The target was the Co2+/Mg2+ efflux protein ApaG from a Flavobacteriales bacterium.

Target sequence: MESLTTEGVEVTVKNNFEEELSDPTKPEFIFSYQISIKNDNNYPIQLLSRKWFVFDSKGDHYEVEGNGVIGKQPKLNPENSHKYESGTSLTSPIGRMRGYYIMENMISKEKFKVYIPEFDLIAPFVLN

Starting nanobody, numbered sequentially along the chain: EVQLVESGGGLVQAGGSLRLSCVASGITSFKLPHAWYRQPPGNERDWVATIGLRSTDYADSVKGRFTVSRDNAKNTLYLQMNSLEPEDTATYYCWDDNNQIWGQGTLVTVSS

Backbone model:
């Protein structure tokens, strides 16, 4: 579990290898991640978009950028949290992700970046 | 390159059913979250349903009537629409959240 706070917004990440969804013969290695976003500011914010930087140990680096998370742009009042689960697909059993959200202060309309802590994607069988 | 193609739309009487399909090509992450949206004539695109890794979620207006599912062997996402109402008339779009790609849409018209 990794955690990082940017401008009063705490982002916490857990991840798992999804063996039952994966197929090494394709190859396809599926990892899930669970994200918790907490607003410690005294003003409401809205998550507008996200950007991910994904490293696959086969040497590929790619980006995922888009509006919202899982089809939603959640609004977070002070002290509220939003939790969601998503995933990524690698062509190797080892990789890494990092990224950020673009948030909006709903009072000032100012946009700001909130960083997602970097985390490793490692299938358990590689650790032996 | 990822492409999504919806099909299965058409004209149906109120109370009827349709099953929409969304076929993905060029994608290795079809098991990742996908969604259905709809755009009623002259209106904004509205979220309808999401299928995640192990869960589904629905807009209140379609709960109990619509079911999202997928067939990994065919790289196909489905939207089963039952008990259709005239308010369900819209162009329905498949959405790949990971790649941020829309399909071209399929029109559903529900007549009274």

All structures and mutation effects were computed rather than measured in experiments.

## Design 1: position 32

With phenylalanine in place of Leu32 in CDR1, predicted affinity stood below that of the starting baseline. Leucine had packed against target Gly87 and Thr88, and the ring also reached Ile30 and Ser89. However, binder Lys31 and Leu53 stopped packing against target Leu21, suggesting that the extra bulk displaced the binder.

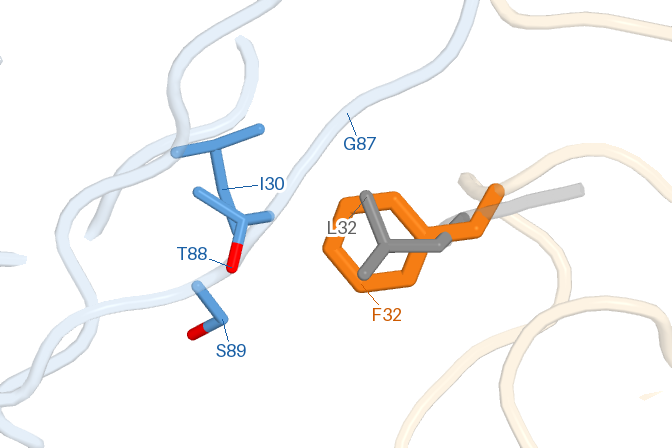
Phenylalanine (orange) in place of Leu32 (gray), with target Ile30, Gly87, Thr88 and Ser89 in blue. Dashes in these pictures mark polar contacts in a single prediction; the discussion ignores those that don't recur across predictions.

## Design 2: position 53

Next to the baseline, the design with alanine in place of Leu53 in CDR2 was predicted to bind better. Leucine had rested against target Leu21, Ser32 and Ser86, whereas alanine touched Glu18 and hydrogen-bonded through its backbone to Glu85. The smaller residue probably let the loop settle against that strand, although binder Asp57 lost its salt bridge to target Lys72. This became the baseline.

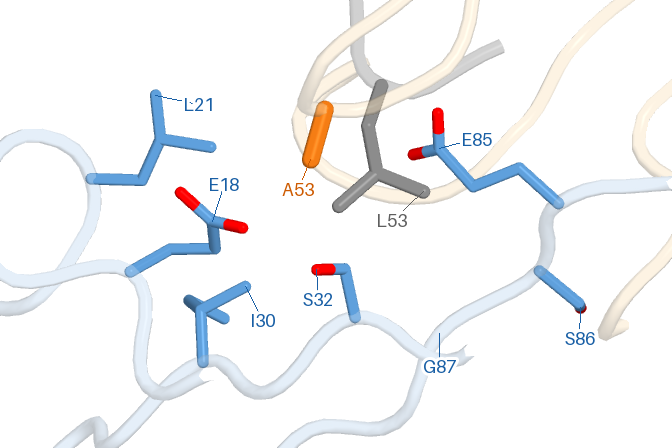
Alanine in place of Leu53, with target Glu18, Leu21, Ser32, Glu85 and Ser86.

## Design 3: positions 52, 53 and 54

Alanine in place of Gly52, valine in place of Ala53 and alanine in place of Arg54 together stabilized the modelled complex. Ala52 packed against target Glu85, which glycine had only grazed, and Val53 added contact with target Ser32. Ala54 gave up arginine's side-chain contacts, including a salt bridge to Glu18, but kept the backbone hydrogen bond to Glu85. Compact residues seemed to suit CDR2, though none could be credited alone. All three were carried forward.

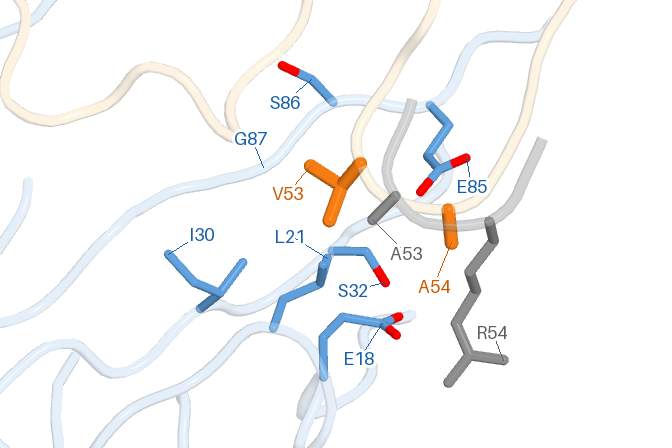
Valine in place of Ala53 and alanine in place of Arg54, with target Glu18, Ser32 and Glu85.

## Design 4: position 54

Asparagine in place of Ala54 was roughly neutral for predicted affinity. It kept the backbone bond to target Glu85 and added hydrogen bonds to Glu18 and Glu85. Elsewhere, binder Tyr37 lost its bond to the target Ile70 backbone and Trp95 left Gly71, so gains and losses may have cancelled. The baseline stayed.

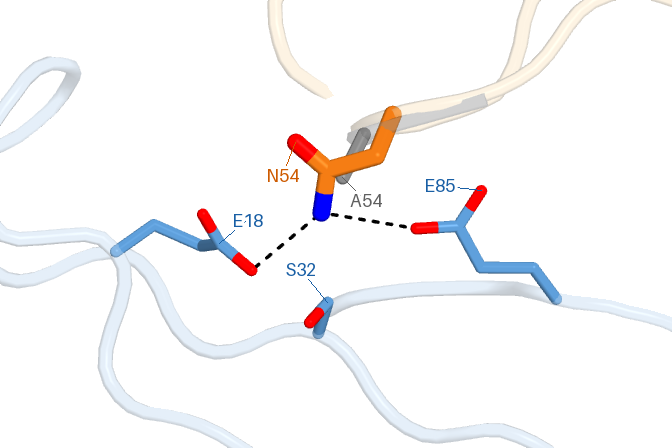
Asparagine in place of Ala54, with target Glu18, Ser32 and Glu85.

## Design 5: position 100

According to the prediction, asparagine in place of Gln100 in CDR3 made the binder worse at holding the target. Glutamine had lain against target Gly66 and hydrogen-bonded to the Asn67 backbone. Asparagine, one carbon shorter, made no lasting contact, probably for lack of reach. Bonds from binder Tyr37 and Asp97 to the target's Ile70–Gly71 backbone were also lost.

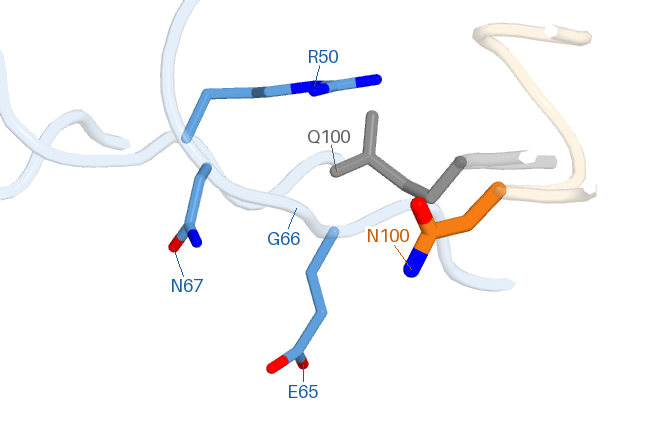
Asparagine in place of Gln100, with target Glu65, Gly66 and Asn67.

## Design 6: position 31

Arginine in place of Lys31 in CDR1 lowered predicted affinity. Both residues formed a salt bridge with target Glu28, hydrogen-bonded to the Leu21 backbone, touched Leu21 and Ile30, and sat near the like-charged Lys26. Only the packing against Glu28 disappeared, so the contacts did little to explain the drop.

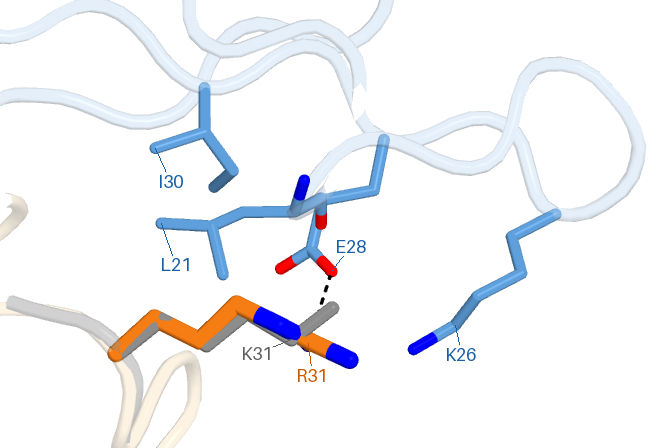
Arginine in place of Lys31, with target Leu21, Lys26, Glu28 and Ile30.

## Design 7: position 32

With tyrosine in place of Leu32, predicted affinity fell far below the baseline. Tyrosine kept contact with target Thr88 and gained packing and a hydrogen bond at Ser89, but left Gly87. Binder Tyr37 also lost its bond to target Ile70. As with phenylalanine, the ring seemed too large for the spot that leucine filled.

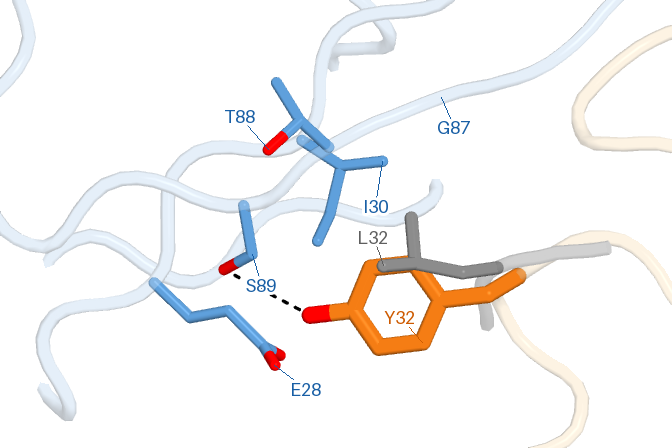
Tyrosine in place of Leu32, with target Gly87, Thr88 and Ser89.

## Design 8: positions 32, 95 and 100

Next to the baseline, the design with tyrosine in place of Leu32, tyrosine in place of Trp95 and asparagine in place of Gln100 was predicted to bind far worse. Tyr32 only brushed target Gly87, Tyr95 lost tryptophan's packing on Gly71, and Asn100 lost the bond to Asn67. New contacts from binder Pro33 and Asn98 to target Gly87 did not compensate. The mutations at 32 and 100 had each been unfavorable alone, so the share of Tyr95 remained unknown.

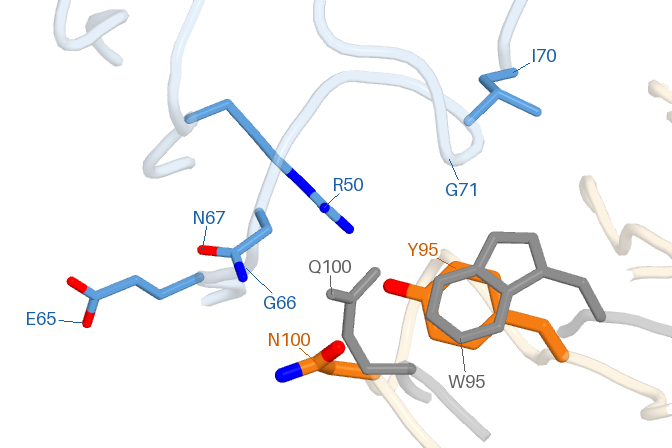
Asparagine in place of Gln100 and tyrosine in place of Trp95, with target Arg50, Gly66, Asn67 and Gly71.

## Design 9: position 54

Valine in place of Ala54 stabilized the modelled complex. It kept the backbone hydrogen bond to target Glu85 and added packing against Glu18, while neighboring Val53 gained its own backbone bond to Glu85. Valine favors an extended backbone and may have steadied CDR2 along the target strand, which asparagine's extra hydrogen bonds had apparently not done. This became the baseline.

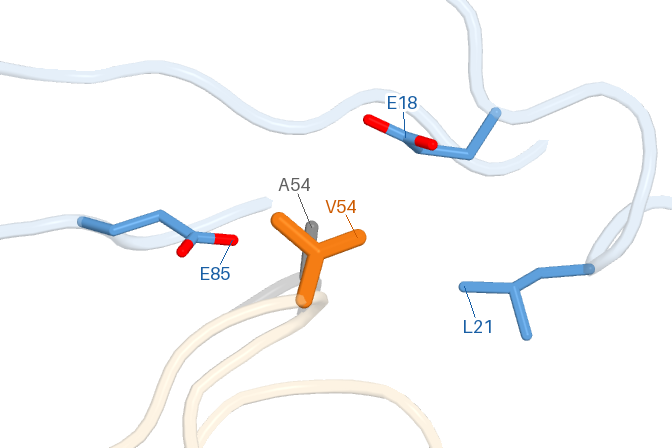
Valine in place of Ala54, with target Glu18, Leu21 and Glu85.

## Design 10: positions 32, 55 and 97

The combination of arginine in place of Leu32, asparagine in place of Ser55 and tryptophan in place of Asp97 sharply reduced predicted affinity. In the baseline, Leu32 covered target Gly87 and Thr88, Ser55 hydrogen-bonded to Glu85, and Asp97 paired with Arg50 and bonded to the Ile70 and Gly71 backbone. The mutant could not be placed reliably on the target, so its contacts were unknown and no single mutation could be blamed.

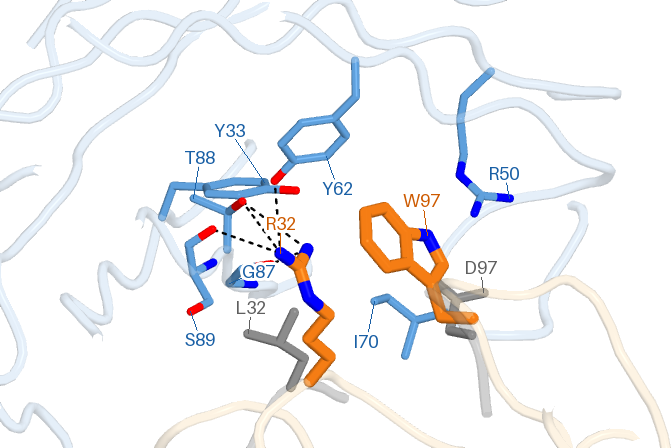
Tryptophan in place of Asp97 and arginine in place of Leu32, with target Arg50, Ile70, Gly87 and Thr88.

## Design 11: positions 28, 35 and 97

According to the prediction, proline in place of Thr28, valine in place of Ala35 and serine in place of Asp97 together weakened the binder's hold. Pro28 lost threonine's faint contact with target Glu28, while Val35 packed against Ile70 and Gly71, where alanine had only grazed Ile70. Ser97 kept just a backbone bond to target Arg50. Losing aspartate's salt bridge and its bonds to the target loop plausibly outweighed the added packing.

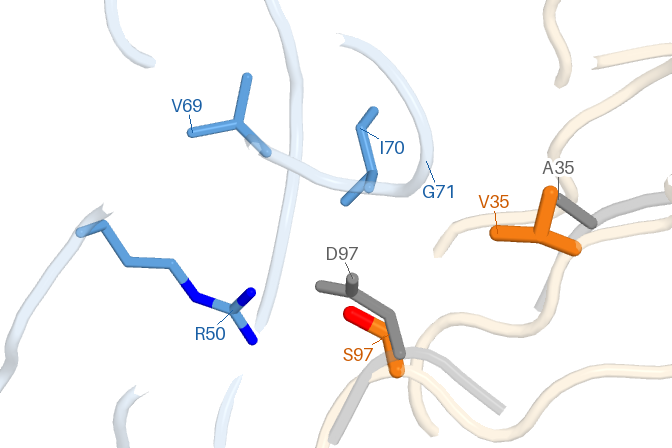
Serine in place of Asp97 and valine in place of Ala35, with target Arg50, Ile70 and Gly71.

## Design 12: position 97

On its own, serine in place of Asp97 lowered predicted affinity. Serine hardly reached target Arg50 and lost the bonds to Ile70 and Gly71, while binder Gln100 shifted from target Gly66 and Asn67 to the Glu65 backbone. Aspartate therefore appeared to anchor CDR3, supplying a charge and a pair of acceptor oxygens that a hydroxyl could not replace.

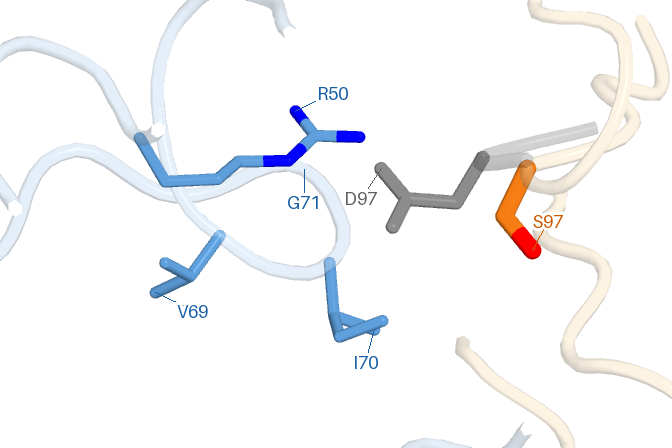
Serine in place of Asp97, with target Arg50, Val69, Ile70 and Gly71.

## Design 13: positions 33, 57 and 98

With leucine in place of Pro33, glutamate in place of Asp57 and arginine in place of Asn98, predicted affinity stood far below the baseline. Leu33 kept proline's contact with target Ile70 but lost Ser86, and binder Asp97 stopped packing against Ile70. Glu57 skimmed Ile70 and Lys72, where aspartate had made no stable contact. Arg98 improved on asparagine's marginal contact with target Val64 and bonded to the Gly87 backbone. These shifts did not explain so large a drop, though losing proline's rigidity may have contributed.

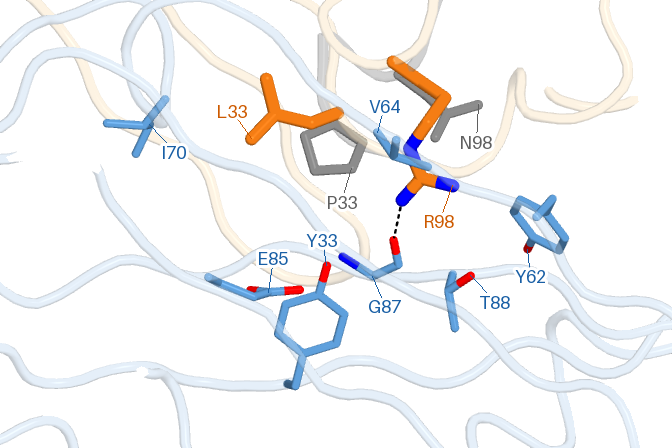
Leucine in place of Pro33 and arginine in place of Asn98, with target Val64, Ile70 and Gly87.

## Design 14: position 100

Next to the baseline, the design with serine in place of Gln100 was predicted to bind worse. Serine hydrogen-bonded to the target Glu65 backbone but gave up glutamine's contacts with Gly66 and Asn67. Like asparagine, it was probably too short to span that part of the strand.

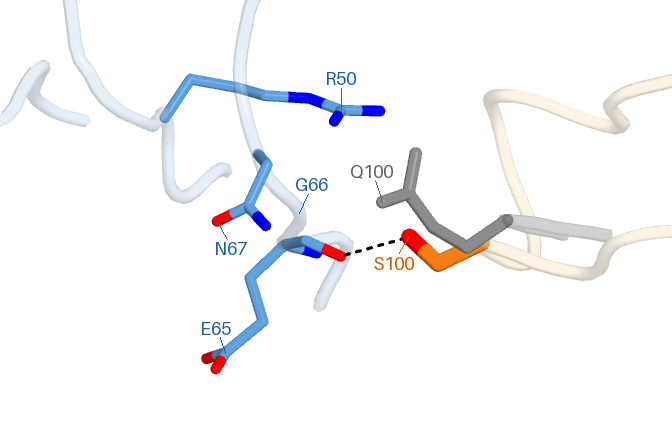
Serine in place of Gln100, with target Glu65, Gly66 and Asn67.

## Design 15: positions 28, 54 and 100

Lysine in place of Thr28, threonine in place of Val54 and aspartate in place of Gln100 together destabilized the modelled complex. Lys28, like threonine, scarcely met target Glu28. Thr54 traded packing on Glu18 for more contact with Glu85, and Val53 lost its backbone bond there. Asp100 still touched target Gly66 but lost the bond to Asn67. That fitted the other short replacements at 100, although the effects could not be separated.

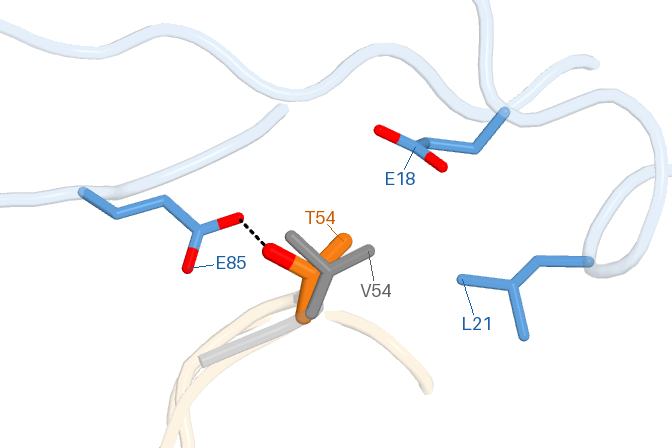
Threonine in place of Val54, with target Glu18, Leu21 and Glu85.

## Design 16: positions 33, 52 and 57

The combination of serine in place of Pro33, arginine in place of Ala52 and glutamate in place of Asp57 reduced predicted affinity. Ser33 kept contact with target Ile70 but lost Ser86, and Glu57 gained a salt bridge to Lys72. Arg52 added packing on Ile70 and a bond to the Glu85 backbone, but brought its positive charge near Lys72. Binder Tyr37 and Trp95 both lost packing against target Gly71, suggesting a disturbed fit around that loop.

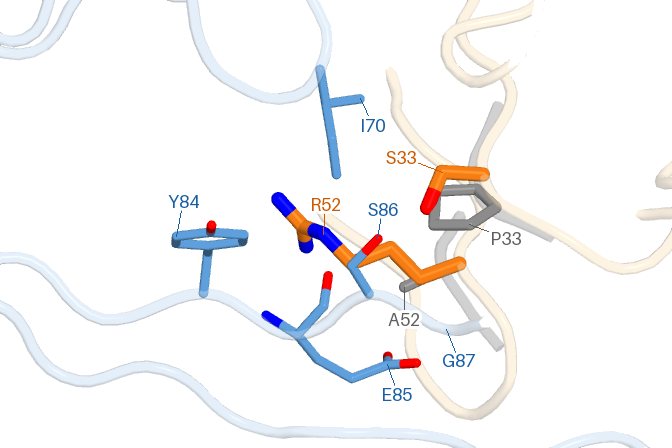
Serine in place of Pro33 and arginine in place of Ala52, with target Ile70, Glu85 and Ser86.

## What the predictions favored

Design 9 was the best overall, carrying alanine in place of Gly52 and valine in place of both Leu53 and Arg54. It was predicted to bind far better than the starting nanobody, with a confidently modelled interface.

Final sequence: EVQLVESGGGLVQAGGSLRLSCVASGITSFKLPHAWYRQPPGNERDWVATIAVVSTDYADSVKGRFTVSRDNAKNTLYLQMNSLEPEDTATYYCWDDNNQIWGQGTLVTVSS

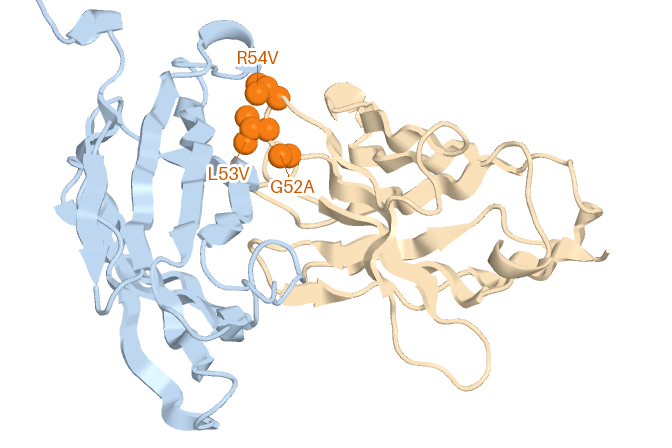
The whole final complex, with the target pale blue, the binder pale orange and the side chains that differ from the start as orange spheres.

The predictions favored compact, nonpolar residues at binder positions 52 to 54, with Val53, Val54 and Ser55 hydrogen-bonding to target Glu85. In CDR1, they favored lysine at 31 beside target Glu28 and leucine at 32 over Gly87 and Thr88. In CDR3, they favored aspartate at 97 for target Arg50 and the Ile70–Gly71 backbone, and the reach of glutamine at 100 for Asn67. Binder Pro33, Tyr37, Trp47, Thr50 and Trp95 held the target's Ile70–Lys72 loop, though none was tested alone.

The changes to avoid, by these predictions, were aromatic rings at 32, arginine at 31, loss of the carboxylate at 97 and shorter side chains at 100. Added hydrogen bonds or salt bridges brought no predicted gain when the existing grip on that loop loosened.